# Reshaping a minibinder against an ABM domain-containing protein

A tyrosine, flanked by an isoleucine and charged side chains, marked a helical site on the target, a bacterial ABM domain-containing protein. A 93-residue minibinder facing that site was altered one replacement at a time. All structures and effects on binding described here came from computational prediction, not from laboratory measurement.

Target sequence: MYTFETQATIVKSKLKKGNEMYSIIWRYEVKKKNQVRFETEYGKKGTWAKLFRDSDKYLGSFLHKNKDTTDIYLLIDTWTDERSYEDFKHANREAYDILCYKFEKLYEAEEKIGLFNLVQ

Starting binder: MSLKEKFKERYKEKFREEYKKNGEVNPSKYMSGDLMFAFGPDIFEKVTGKKPKFKNKEETHDFFDSLTEKQQLDIFKLAKKLVDEVIEEVKNE

That tyrosine, Y101, initially lay against binder residues M36, H61, F64 and F76. Each trial was compared with the current lead, the best design up to that point, beginning with the starting binder.

## Trial 1: D84->S

For D84->S, predicted binding to the target was steady. In binder helix 4, D84 had formed a salt bridge with target R93, whereas serine made no lasting contact. The bridge appeared dispensable, but with nothing gained, the replacement was not kept.

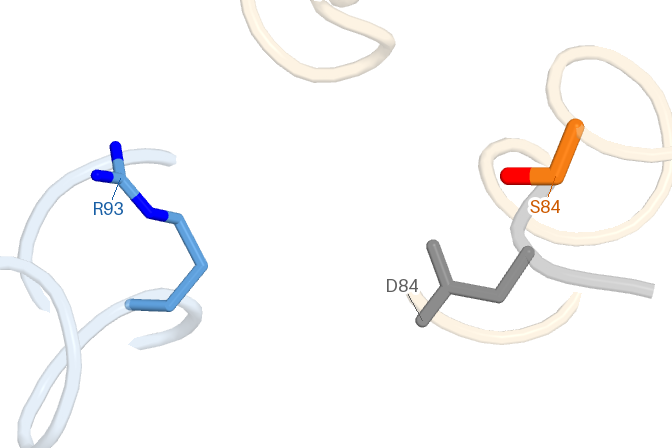
D84->S near target R93, with the old side chain gray, the new one orange and the target residue blue. Here and below, any dashes link polar atoms that lie close in one sampled model; the discussion ignores those that don't recur across predictions.

## Trial 2: M36->F

M36->F made the binder a worse predicted partner for the target and was dropped. Like methionine, phenylalanine rested against target Y101 from binder helix 2, but binder P27 and D84 lost their contacts with target R93. The rigid ring may have fitted less easily than the flexible methionine.

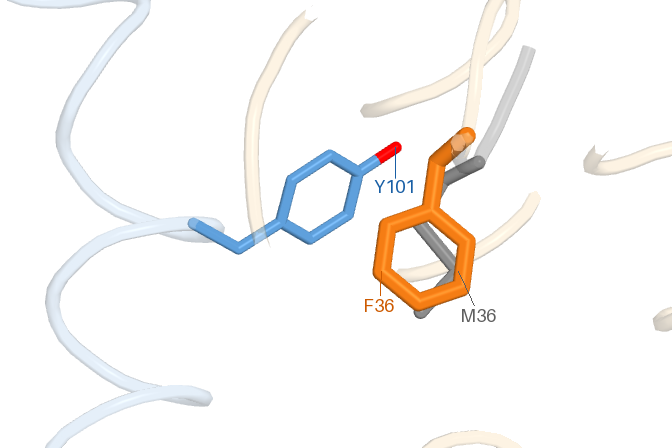
M36->F beside target Y101.

## Trial 3: L73->A

When L73->A was applied, computed binding stayed flat. Leucine in binder helix 4 had leaned on target E94; alanine only grazed E94 and I98, while binder K77 gained a backbone hydrogen bond with E94. Leucine's bulk seemed unnecessary, though the current lead retained it.

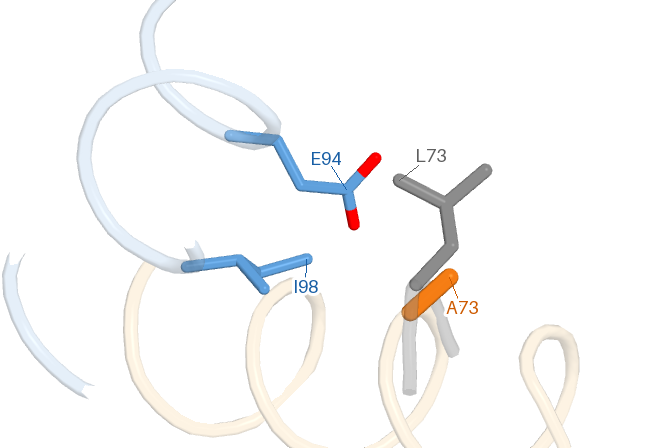
L73->A with target E94 and I98.

## Trial 4: S32->F

Under S32->F, predicted affinity went down. The serine, in a binder loop, had only brushed target Y101 and E104, while phenylalanine pressed against target D97, C100 and Y101. The added contact did not help, perhaps because the ring screened the charged D97 from water without offering it a polar partner. Serine stayed.

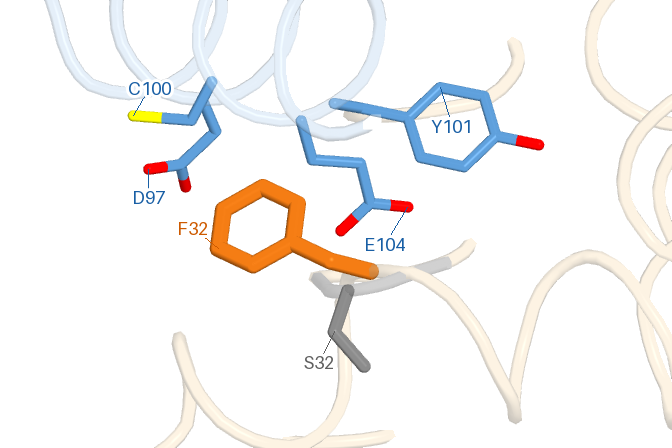
S32->F among target D97, C100, Y101 and E104.

## Trial 5: M36->E

Judged against the current lead, M36->E greatly diminished predicted binding and was rejected. Methionine had covered part of target Y101; with glutamate, the binder could not be placed reliably. A charge was probably costly where a nonpolar chain had met the ring.

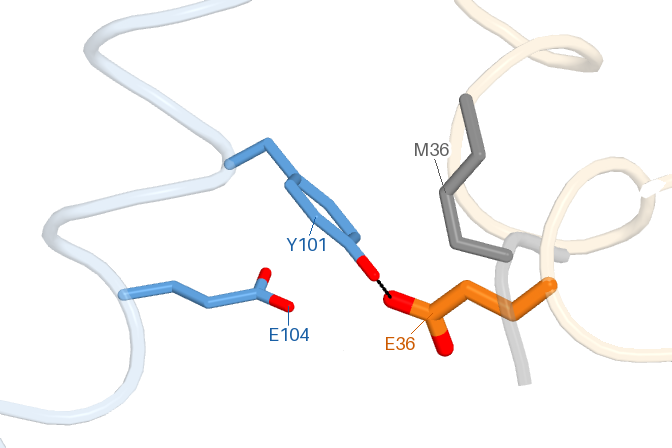
M36->E with target Y101 and E104.

## Trial 6: M31->V

M31->V was predicted to be detrimental to binding and was discarded. From a binder loop, methionine had reached across to target D97, which valine scarcely met. The shorter, branched side chain probably lacked the necessary reach.

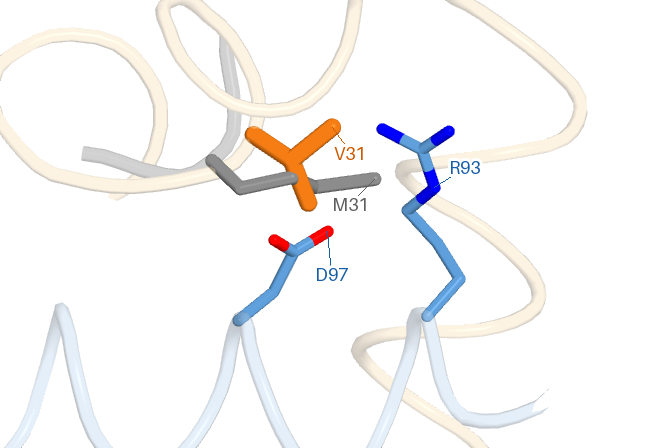
M31->V near target R93 and D97.

## Trial 7: F76->W

For F76->W, modelled binding was about the same. Tryptophan in binder helix 4 preserved phenylalanine's contacts with target D97, I98 and Y101 and added E94. Binder D62 gained a salt bridge with target K105, but binder P27 and K80 lost touch with target R93. Gains and losses may have cancelled, and the current lead stood.

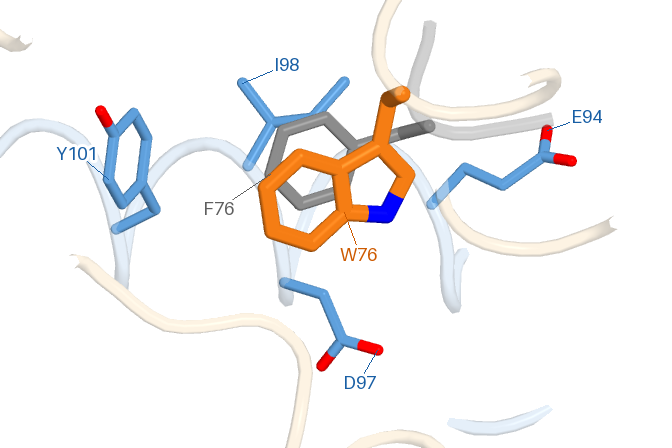
F76->W against target E94, D97, I98 and Y101.

## Trial 8: K80->R

K80->R made no appreciable difference to predicted binding and was not adopted. Lysine in binder helix 4 had lain against target R93 and E94. Arginine traded the E94 contact for a salt bridge with target D97, and binder T60 and H61 gained hydrogen bonds with target Y101. However, a positive charge still sat beside the positive R93, possibly limiting any benefit.

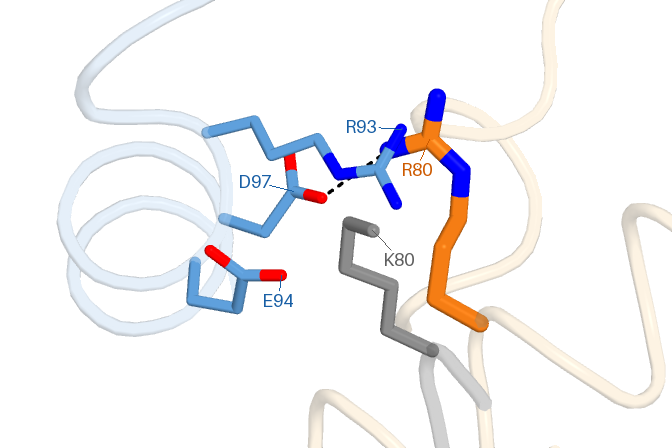
K80->R with target R93, E94 and D97.

## Trial 9: F37->P

When F37->P was applied, predicted binding fell. Neither residue made a lasting target contact, yet binder G33 lost its backbone hydrogen bond to target E104, and binder P27 left target R93. Proline cannot donate a backbone hydrogen bond, so it may have distorted binder helix 2, which also carried G33. Phenylalanine was retained.

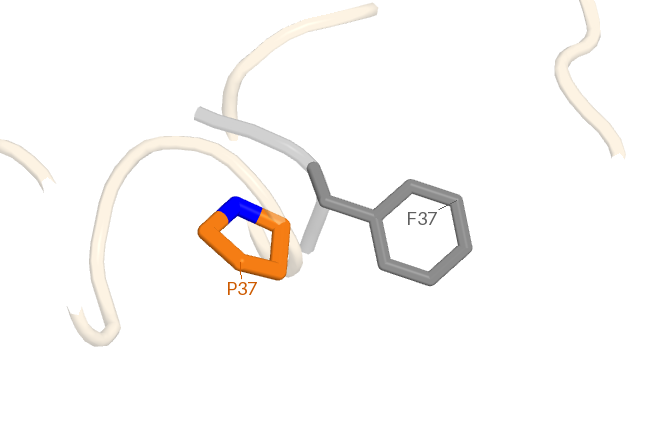
F37->P, with no target residue close enough to be drawn.

## Trial 10: F64->N

Under F64->N, computed affinity dropped sharply, ruling it out. From binder helix 3, phenylalanine had nestled among target I98, Y101 and K102; asparagine gave no trustworthy arrangement of the complex. A small polar amide presumably could not stand in for a broad hydrophobic ring.

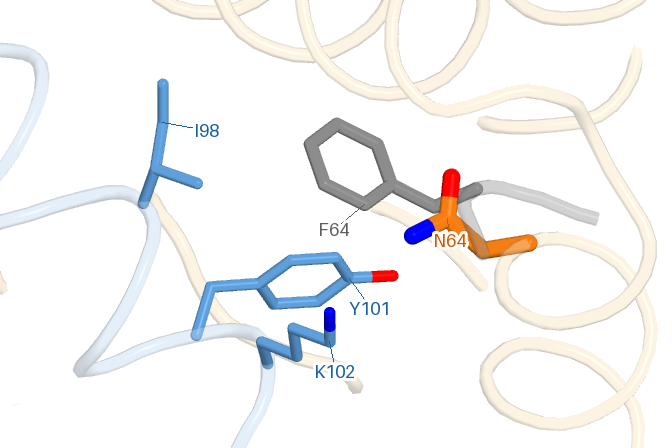
F64->N among target I98, Y101 and K102.

## Trial 11: D65->Q

Compared with the current lead, D65->Q weakened predicted binding and was set aside. Aspartate in binder helix 3 had formed a salt bridge with target K105. Neutral glutamine instead hydrogen-bonded to the backbone of target K102, apparently a poor exchange.

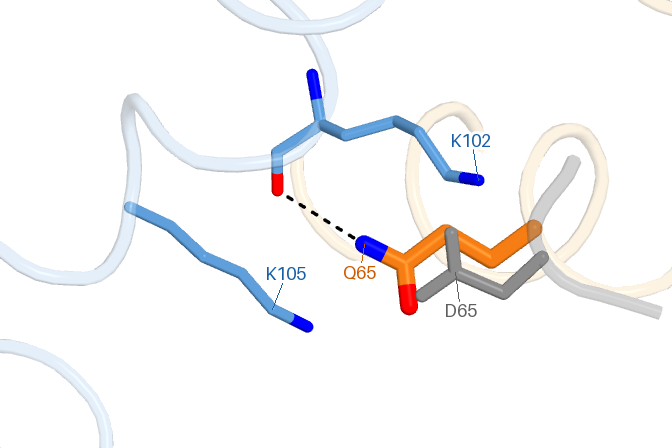
D65->Q near target K102 and K105.

## Trial 12: F76->L

F76->L was predicted to be severely detrimental to binding and was rejected. Leucine still met target D97 and I98 but missed Y101. Elsewhere, binder H61 lost its hydrogen bond to target E104, binder F64 left target I98, and binder P27 left target R93. This wider loosening, perhaps due to leucine's branched shape, may have mattered more than the missing tyrosine contact.

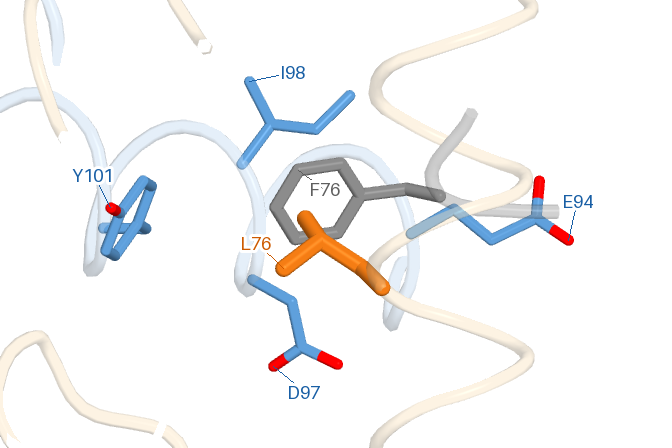
F76->L with target E94, D97, I98 and Y101.

## Trial 13: D65->E

For D65->E, expected binding was lower, so aspartate stayed. Glutamate preserved the salt bridge with target K105, although the distant bridge between binder D84 and target R93 disappeared. Both glutamate and glutamine are a carbon longer than aspartate, suggesting that length mattered here and charge alone was not enough.

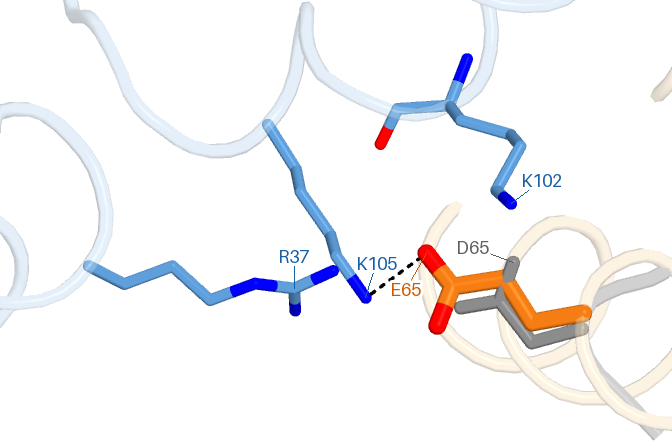
D65->E with target R37, K102 and K105.

## Trial 14: P27->E

P27->E left predicted binding essentially unchanged and was not carried forward. Proline in a binder loop had rested on target R93. Glutamate, despite its complementary charge, formed no stable contact, so the proline's contribution was probably minor.

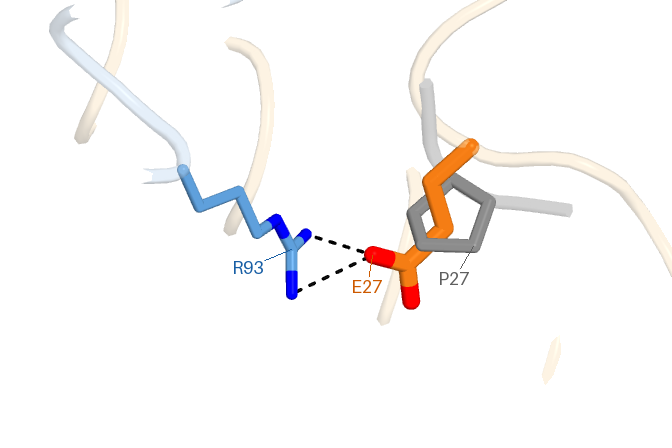
P27->E near target R93.

## Trial 15: F76->M

With F76->M applied, modelled binding stayed level, and the current lead remained. Like leucine, methionine contacted target D97 and I98 without Y101, but the surrounding contacts survived, and binder T60 gained hydrogen bonding with Y101. An unbranched, flexible chain may have adapted where leucine could not.

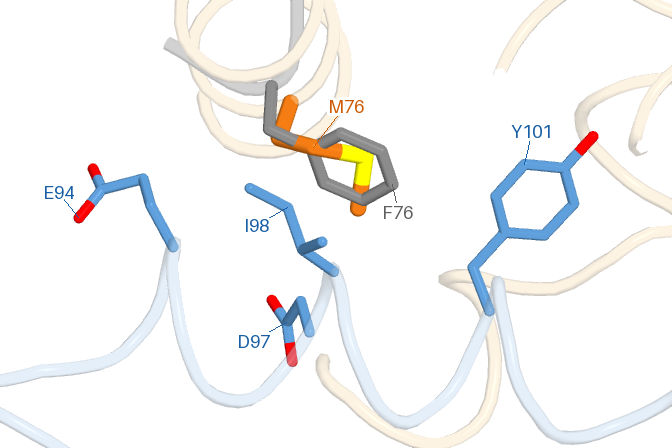
F76->M with target E94, D97, I98 and Y101.

## Trial 16: K80->Q

Under K80->Q, predicted affinity went up, and this design became the current lead. Glutamine maintained lysine's packing against target R93 and E94, added a hydrogen bond to target D97, and removed the positive charge beside R93. Arginine had also reached D97 without a gain, so relief of repulsion was a plausible explanation.

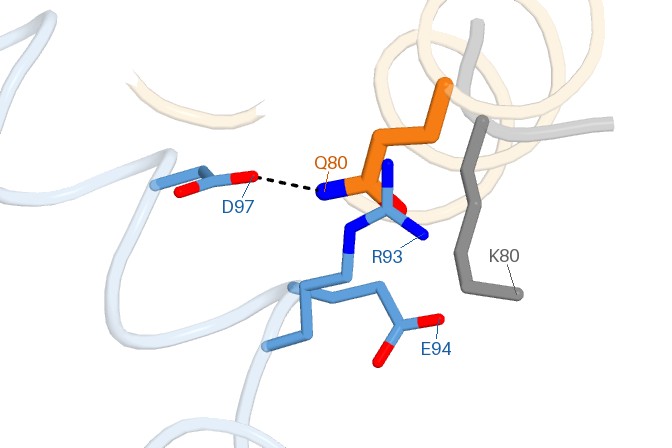
K80->Q with target R93, E94 and D97.

## Trial 17: S32->N

Judged against the current lead, which now carried Q80, S32->N improved predicted binding and was kept. Asparagine, like serine, only skimmed target Y101 and E104. The contacts did not explain the gain.

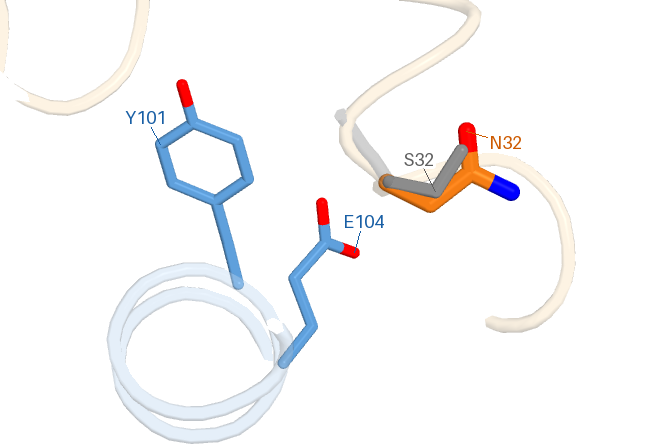
S32->N near target Y101 and E104.

## Trial 18: M36->K

M36->K was predicted to be strongly detrimental to binding and was discarded. Methionine's packing against target Y101 vanished, and lysine found no lasting partner. Together with the glutamate result, this suggested that the position tolerated neither sign of charge.

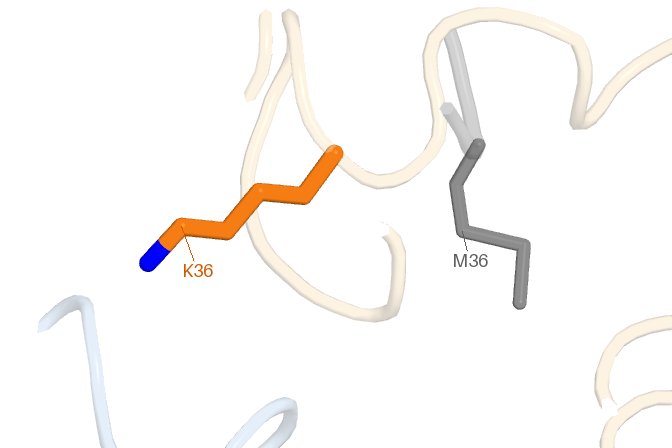
M36->K, with the old binder laid onto the new pose and no target residue close enough to be drawn.

## The final design

The best design combined K80->Q and S32->N. Its predicted binding was far better than that of the starting binder, and its interface was modelled with confidence.

Final binder: MSLKEKFKERYKEKFREEYKKNGEVNPSKYMNGDLMFAFGPDIFEKVTGKKPKFKNKEETHDFFDSLTEKQQLDIFKLAQKLVDEVIEEVKNE

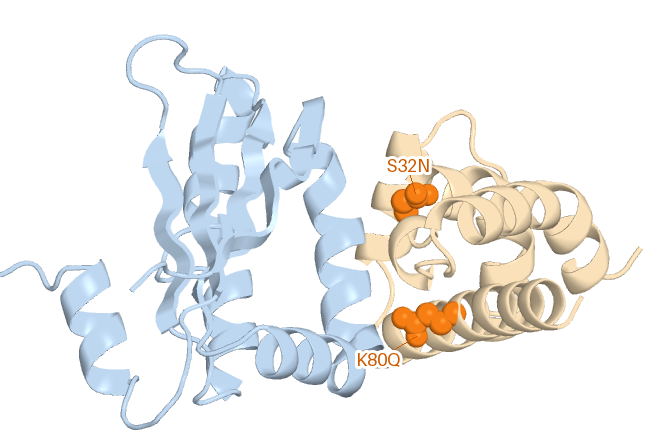
The whole final complex, with the target pale blue, the binder pale orange and the replaced side chains, N32 and Q80, as orange spheres.

## What this target wants from a binder

The predictions favored a hydrophobic center around target I98 and Y101, supplied by binder M36, F64 and F76. Methionine outperformed every alternative tried at 36, while position 76 accepted phenylalanine, tryptophan or methionine.

Around that center, they favored neutral, polar Q80 beside target R93 and D97, short, acidic D65 opposite target K105, and long M31 and polar N32 in the binder loop. Binder G33 and H61 hydrogen-bonded to target E104 but were never varied, and binder positions 27, 73 and 84 each tolerated the replacement tried.

On the binder, the predictions argued most strongly against a charge at 36, a small polar residue at 64 and leucine at 76. They also disfavored phenylalanine at 32 or 36, valine at 31, longer side chains at 65 and proline at 37.